# Mutations in a nanobody against a transposase helix-turn-helix protein

A tyrosine near the end of a helix, next to a cluster of phenylalanines, was the landmark of this binding site. The target was a transposase putative helix-turn-helix domain-containing protein from Bacillales, and the sequence used may be only one domain of it.

Target sequence: MKRAYLIEIKPTTEQISKIRQTIGVCRYIYNLYISKNKEVYESEGKFLSGYDFSKWLNNIHTKECDQWIKEVSSKAVKQAIMNGDKAFKRFFKGLSKFPRYKKRRSNM

Starting nanobody (VHH): EVQLLESGGGLVQPGGSLRLSCAASGFTFRDYIDSWVRQAPGKGPEWVSGIGSSGRYTLYADSVKGRFTISRDNSKNTLYLQMNSLRAEDTAVYYCARREFDPNDDSRDYRGQGTLVTVSS

Predicted complex (target, then binder):
């Protein structure tokens, strides 16, 4: 008989840190997208699509700062950008108010 | 206060073309996005296309992409919708709409009276 263990399904301290890093990064990227769009709109009268923002993020922003973003799951980053793009499209279509920053959820 | 008046609707055969106009009047200090929204008989409103106040940012519903072109002439404060390759399902009352906004404040929405487009053989 192979030993049957009661395996505690709790993430390790390292796994908790990675999960929090990814969640925090996704919130940061979403908020950066909103902030960048406010800036571009106020200065140029344009809105950046998720594609335009992704190009700026990867080709300009992360070459100068926030280089650690490249170390986070690209799927999670892409989803955050897609969520921001959807929010602006809903606003542009009149279905919602101007996108608001996401707030940090308490300690989890 | 902003007033919007659509024109250019009519009867057209499938595959034909039509150009809608929307004359905007009134004054605002706030920036805005202009849109075309259509409503077919017995159906809810459907957003068709939108354009930023500069004319440099446009967005289209998938159902009209490649067939319709939104544009504006800021010297005339007029919004246009060029509709090509028209289909029966494009039959609707077409409204122009303006959303005035500030990223830090609530938006105000305006809509015209509409112009009827009928696509029928």
């Amino acid at each position: 008989m192979k030993r049957a263990y009661l395996i505690e399904i709790k993430p390790t301290t390292e796994q908790i840190s990675k999960i929090r890093q990814t969640i925090g990064v996704c919130r940061y990227i979403y908020n950066l997208y909103i902030s960048k769009n406010k800036e571009v709109y106020e200065s140029e009268g344009k809105f950046l699509s998720g594609y335009d923002f992704s190009k700026w993020l990867n080709n300009i922003h992360t070459k100068e700062c926030d280089q650690w973003i490249k170390e986070v799951s690209s799927k999670a980053v892409k989803q955050a950008i897609m969520n921001g793009d959807k929010a602006f499209k809903r606003f542009f279509k009149g279905l919602s108010k101007f996108p608001r920053y996401k707030k940090r959820r308490s300690n989890m | 206060e902003v007033q919007l008046l659509e024109s250019g609707g009519g009867l057209v055969q499938p595959g034909g073309s039509l150009r809608l106009s929307c004359a905007a009047s009134g004054f605002t200090f706030r920036d805005y996005i202009d849109s075309w929204v259509r409503q077919a008989p017995g159906k809810g409103p459907e957003w068709v296309s939108g354009i930023g106040s500069s004319g440099r940012y446009t967005l289209y519903a998938d159902s009209v992409k490649g067939r319709f072109t939104i544009s504006r002439d800021n010297s005339k404060n007029t919004l246009y919708l060029q509709m090509n390759s028209l289909r029966a399902e494009d039959t609707a009352v077409y409204y122009c709409a303006r959303r005035e906004f500030d990223p830090n404040d609530d938006s105000r929405d305006y809509r015209g009276q509409g112009t009827l487009v009928t696509v029928s053989s």

All structures and outcomes here came from computed predictions, and no affinity was measured. Residues are numbered sequentially along each chain, without an antibody numbering scheme.

The tyrosine was target Y41. Its helix ran on through E42, S43 and E44 into a loop of G45, K46 and F47. A second helix supplied F88, F91 and F92, and the loop after it carried S96 and F98. Each round mutated the parent, meaning the best nanobody up to that point.

1. Y57V shortened a CDR2 residue whose ring lay against target F47 and F92. The variant was predicted to bind worse, and the starting design remained the parent. It could not be placed on the target with confidence, so its contacts were unknown. Valine was probably too short to span the two phenylalanines.

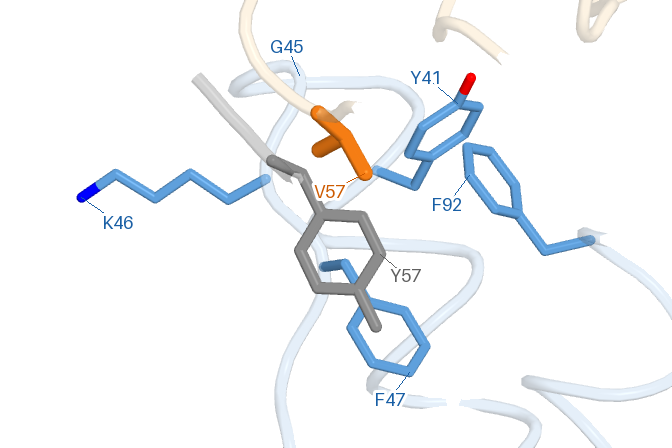
Y57V beside target Y41, G45, K46, F47 and F92, with the old side chain gray, the new one orange and the target's residues blue. Throughout, dashed lines are the polar contacts of just the one model drawn; the text goes by what most predictions agree on, which may be fewer bonds.

2. In CDR1, I33V removed one carbon from a side chain that rested on target F91 and F92. This came out behind in the prediction and was dropped. No reliable pose emerged. Since valine keeps the greasy, branched character of isoleucine, lost reach was the likeliest cause.

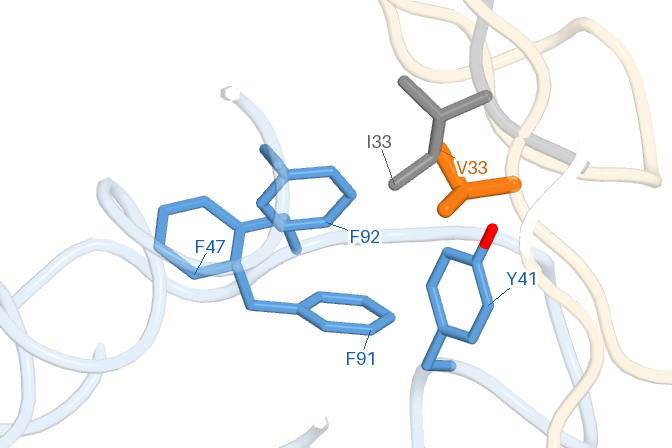
I33V with target Y41, F47, F91 and F92.

3. I51Y and L59W put larger aromatic residues into CDR2, where I51 had only grazed target F92 and L59 had leaned on target K89 and F92. The pair was expected to hurt and was not kept. The model found no dependable arrangement for the complex. Crowding was plausible, but either mutation could have been responsible.

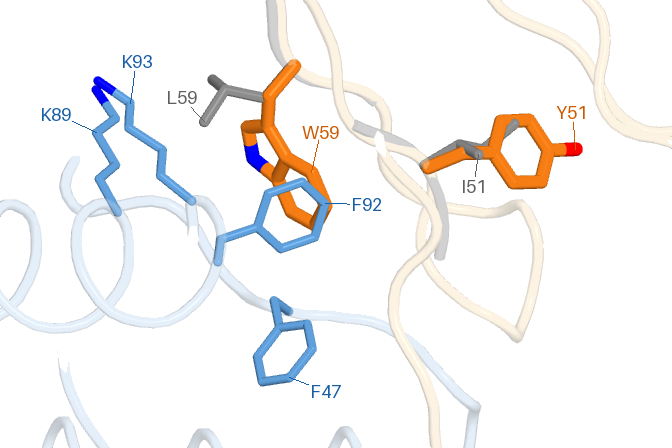
L59W and I51Y, overlaid on the parent's pose, with target F47, K89, F92 and K93.

4. G50P and R56N were made together in CDR2. G50 had been at the fringe of target F92, and R56 had hydrogen-bonded to the backbone of target E44. The combination was predicted to impair binding, so the parent stood. The variant's position on the target was uncertain. Proline may have distorted its strand, or asparagine may have fallen short of E44, and this round could not separate the two.

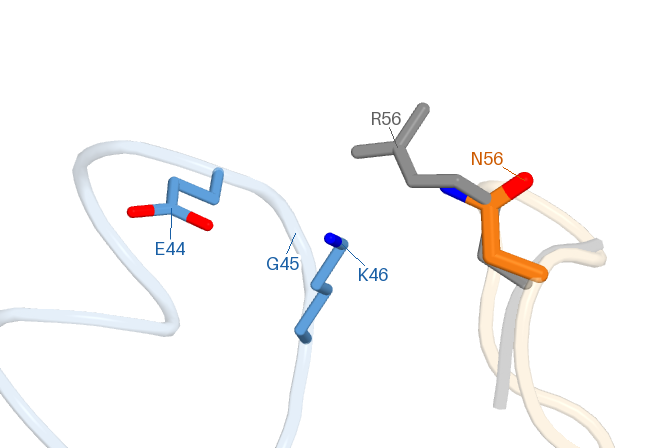
R56N, overlaid on the parent's pose, near target E44, G45 and K46.

5. R99L replaced a CDR3 arginine that hydrogen-bonded to the backbone of target F91 and S96 while lying against F91 and G94. Leucine came out behind in the prediction and was set aside, with no trustworthy pose to inspect. Arginine can donate hydrogen bonds to the carbonyl oxygens exposed where a helix gives way to a loop. A leucine side chain cannot, which probably explained the loss.

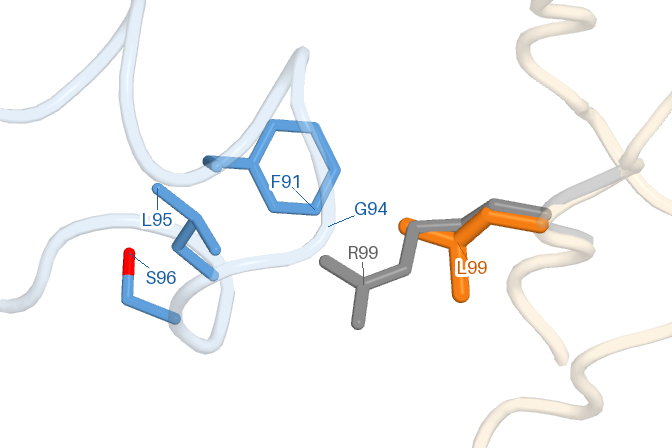
R99L, overlaid on the parent's pose, with target F91, G94, L95 and S96.

6. Further along CDR3, P103K exchanged a proline that touched target K38 and F98 for a long, charged residue. Predicted binding was essentially unchanged, and the parent was retained. The lysine only brushed target K38, Y41 and E42, which suggested that the proline's packing had contributed little.

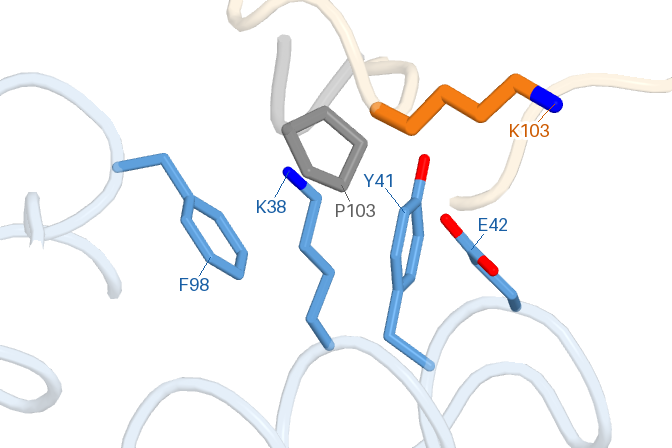
P103K with target K38, Y41, E42 and F98.

7. D31R reversed the charge of a CDR1 residue that sat against target Y41. It was predicted to bind far better and became the parent. The arginine hydrogen-bonded to the backbone of target Y41, E42 and S43 and lay along Y41, E44 and G45. Binder S54 gained a backbone-to-backbone hydrogen bond with target G45, while binder R56 lost its bond to E44 and binder P103 left F98. The end of a helix presents free carbonyls, and this one also carried two glutamates, so a positive cap probably suited it much better than an aspartate.

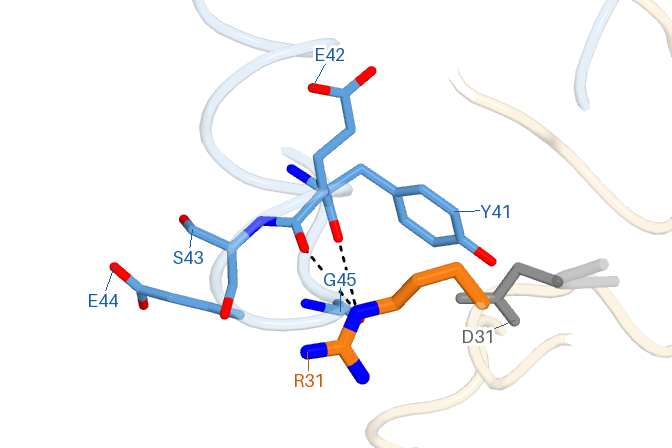
D31R with target Y41, E42, S43, E44 and G45.

8. I33V was tried again on the R31 parent, in which I33 contacted target F47, F91 and F92. The mutation was expected to hurt, and isoleucine stayed. Valine reached only F92, and binder R31 lost its hydrogen bond to the backbone of target E42. This supported the idea that isoleucine's extra carbon filled useful space among the phenylalanines.

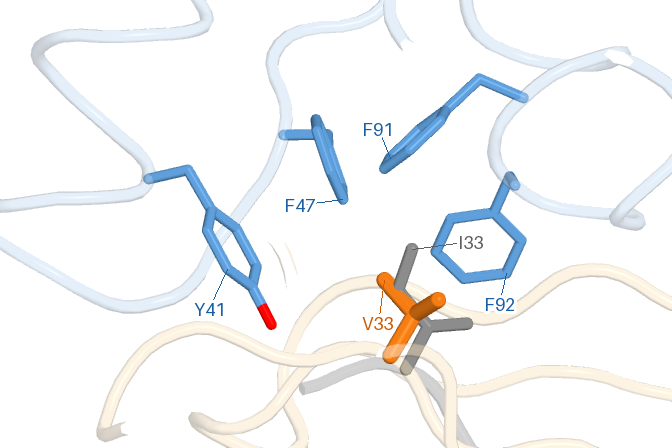
I33V beside target Y41, F47, F91 and F92.

9. P103Y placed an aromatic ring where the parent's proline made a backbone hydrogen bond to target K38. The variant came out ahead in the prediction and was carried forward. The tyrosine lay against target K38, E42 and F98 and hydrogen-bonded to E42. Binder R31 gained a salt bridge with target E42, but gave up its bonds to the Y41 and E42 backbone and its contact with G45. Binder R30 and S54 added hydrogen bonds to target Y41 and E44, respectively. The benefit could have come from the ring, from this rearrangement or from both.

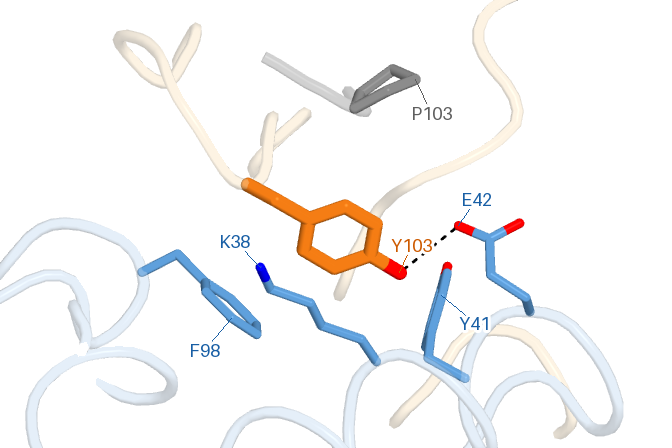
P103Y, with the earlier binder overlaid on the variant's pose, near target K38, Y41, E42 and F98.

10. R56E and Y103S changed CDR2 and CDR3 at once. R56 had formed a salt bridge with target E44 but also pressed against the similarly charged K46, while Y103 had contacted target K38, E42 and F98. Together the mutations were predicted to improve binding, and both entered the parent. E56 only skimmed K46, and S103 made no lasting contact. Binder R31 recovered its bonds to the backbone of target Y41 and E42, although binder R30 and R31 lost their salt bridges with E42 and R30 lost its bond to Y41. Relief of repulsion near K46 and a restored helix cap were both plausible reasons, but neither mutation could be credited alone.

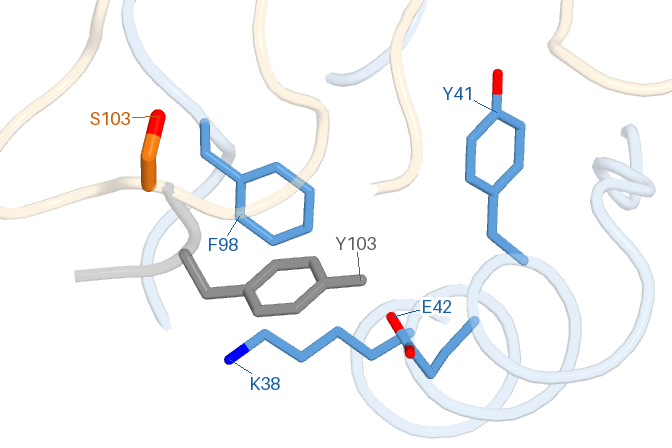
Y103S with target K38, Y41, E42 and F98.

11. F101R altered a CDR3 phenylalanine that nestled among target Y41, F47, F88, F91, F92 and F98. It was predicted to bind far worse and was discarded. Of those rings, the arginine touched only Y41 and F98, and its charge came close to target K38. Binder S53 also lost its hold on Y41. A cation next to a lysine was probably a poor substitute for a ring that filled this hydrophobic pocket.

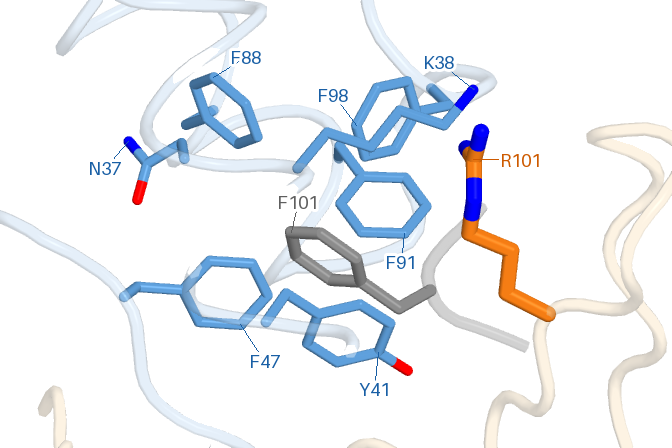
F101R among target N37, K38, Y41, F47, F88, F91 and F98.

12. R31Y replaced the arginine that bonded to the backbone of target Y41, E42 and S43 and rested on Y41, E42 and G45. Tyrosine came out behind in the prediction, leaving the parent in place. It preserved the packing but made none of those hydrogen bonds, and a new salt bridge from binder D105 to target R100 did not make up the difference. The arginine's value therefore seemed to lie in capping the helix more than in its bulk.

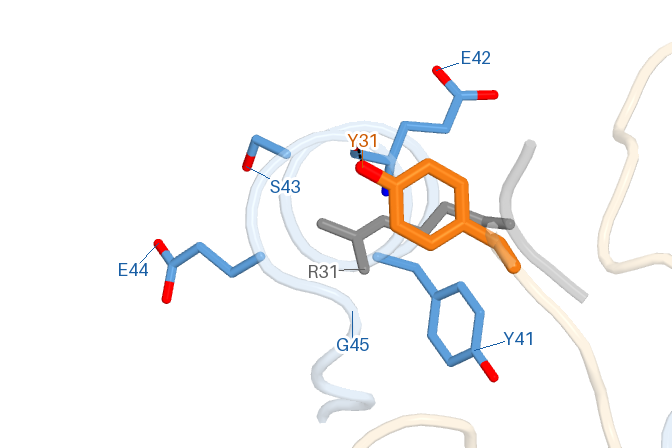
R31Y with target Y41, E42, S43, E44 and G45.

13. G52A added a methyl group in CDR2, where the glycine made only glancing contact with target Y41 and F92. The variant came out about level in the prediction and was not adopted. Alanine settled against Y41, binder R30 gained a hydrogen bond and a salt bridge with target E42, and binder Y57 reached target S49. There was apparently room for a methyl, but the contacts did not explain the lack of benefit.

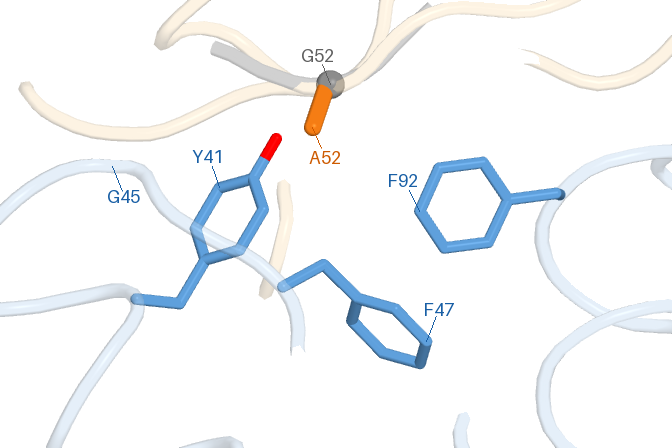
G52A with target Y41, G45, F47 and F92.

14. F101Y added a hydroxyl to the ring surrounded by target Y41, F47, F88, F91, F92 and F98. This was predicted to impair binding, so phenylalanine was kept. The tyrosine still met Y41, F91 and F98 and made a backbone hydrogen bond to Y41, but it lost F47, F88 and F92. Binder S53 again came away from Y41. A hydroxyl is costly to bury without a partner, and it probably kept the ring from seating fully.

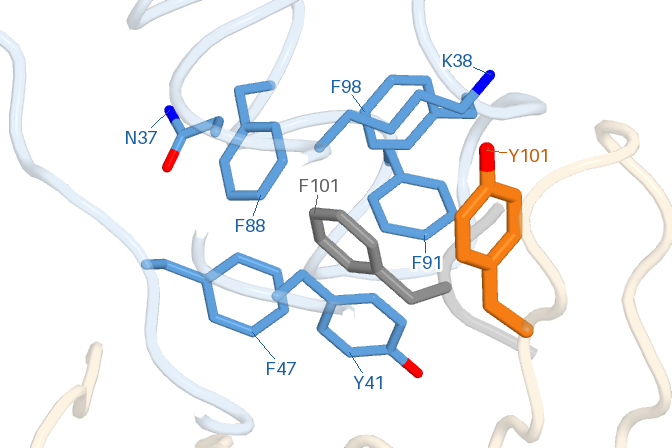
F101Y among target N37, K38, Y41, F47, F88, F91 and F98.

15. F101W put a larger ring system into the same aromatic pocket. It was expected neither to help nor to hurt, and the parent was unchanged. Tryptophan retained all of the phenylalanine's partners and added target N37, while binder S54 lost contact with target K46. The pocket seemed to accept a bigger, mostly nonpolar ring without rewarding it.

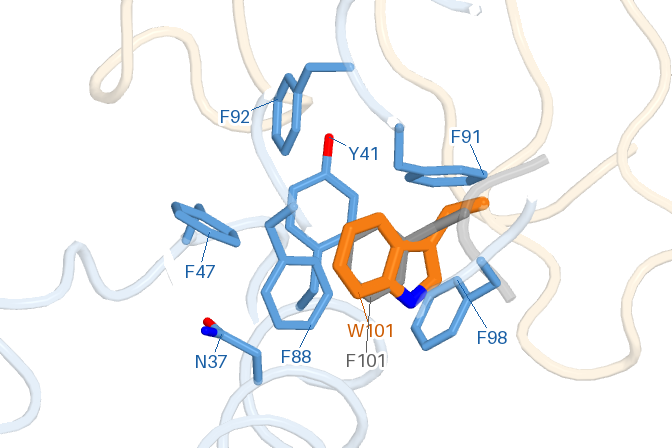
F101W among target N37, Y41, F47, F88, F91, F92 and F98.

16. R99F and N104I made CDR3 more hydrophobic. R99 had bonded to the backbone of target F91 and S96, whereas N104 had scarcely reached target K38. The double mutant came out far behind in the prediction and went no further. No convincing complex was modelled. Loss of the arginine's hydrogen bonds would fit with round 5, although N104I may have contributed.

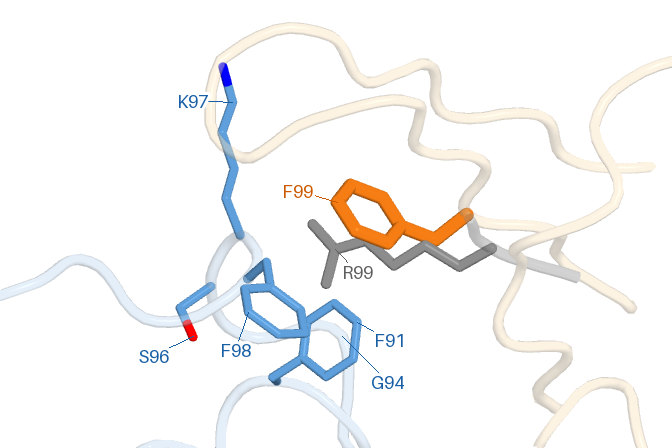
R99F with target F91, G94, S96, K97 and F98.

17. Y57L and F101I swapped two aromatic residues for aliphatic ones. Y57 had covered target F47 and F92, and F101 had occupied the pocket. The variant was predicted to bind far worse and was rejected. Leucine still touched F47 and F92, but isoleucine met only target Y41 and F91. The nanobody shifted, and although its E56 gained a salt bridge with target K46, its R31 lost the helix-capping bonds. An underfilled pocket was a likely cause, but neither mutation was tested alone.

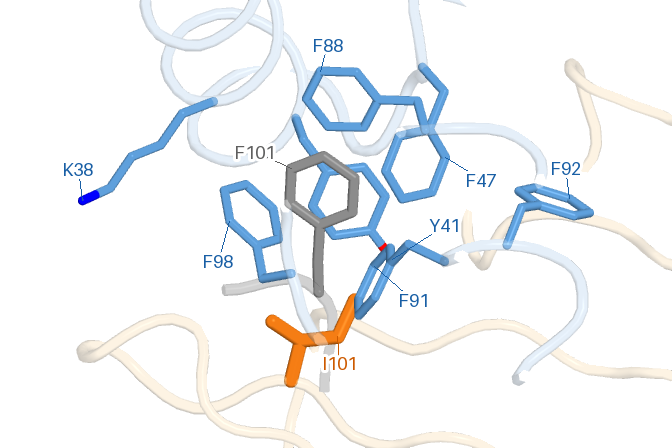
F101I among target K38, Y41, F47, F88, F91, F92 and F98.

18. Y32H changed a CDR1 residue that hydrogen-bonded to target Y41 through its own backbone. Histidine was expected to hurt and was not retained. The backbone bond survived and binder D105 gained a salt bridge with target R100, but binder F101 lost contact with target F47. The tyrosine may have supported the neighbouring loops, since its direct contact did not explain the result.

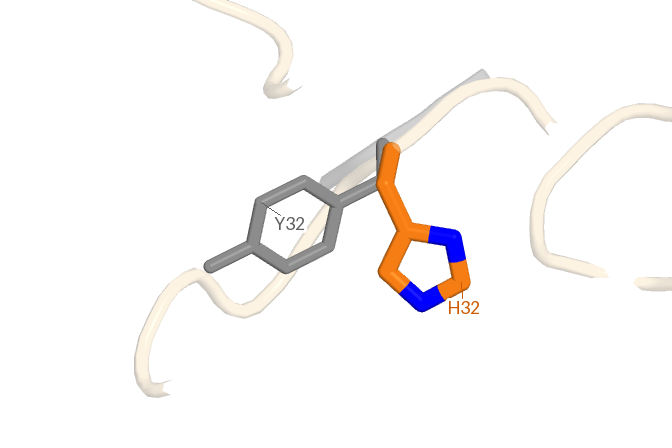
Y32H, with no target residue near enough to be drawn.

The best design overall was the one from round 10, which differed from the start by D31R, R56E and P103S. It was predicted to bind far better than the starting nanobody, and its interface was modelled with confidence.

Final nanobody: EVQLLESGGGLVQPGGSLRLSCAASGFTFRRYIDSWVRQAPGKGPEWVSGIGSSGEYTLYADSVKGRFTISRDNSKNTLYLQMNSLRAEDTAVYYCARREFDSNDDSRDYRGQGTLVTVSS

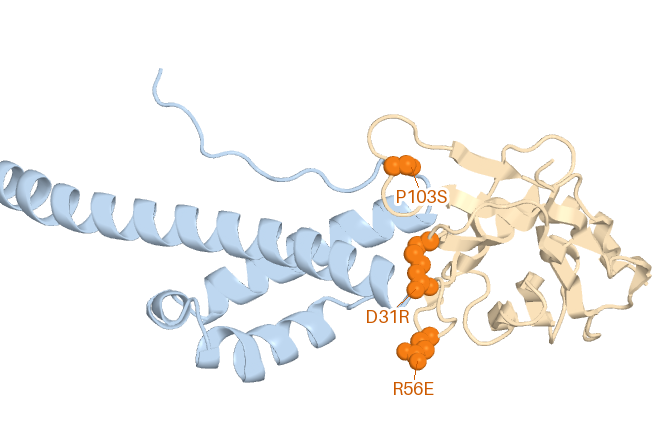
The whole final complex, with the target pale blue, the binder pale orange and the side chains that differ from the start as orange spheres.

The predictions favored a binder that filled the target's aromatic pocket and offered hydrogen bonds to the exposed backbone at both helix ends. For the pocket, that meant phenylalanine at binder position 101, with tryptophan about as good. For the backbone, it meant arginine at 31 against target Y41, E42 and S43, and arginine at 99 against target F91 and S96. Binder I33, Y57 and L59 supplied hydrophobic cover around target F92, and tyrosine was preferred to histidine at 32. In the final model, binder S53 and S54 also held target Y41 and G45, and binder D102 paired with target K38, though none of these was varied.

Binder position 103 was permissive, and glutamate at 56, near target K46, was favored only as tested alongside serine at 103. The predictions argued against a charge or hydroxyl at 101, against shortening 33 or 57 to valine, and against trading the arginine at 31 or 99 for a side chain that could not make its bonds to the target's backbone.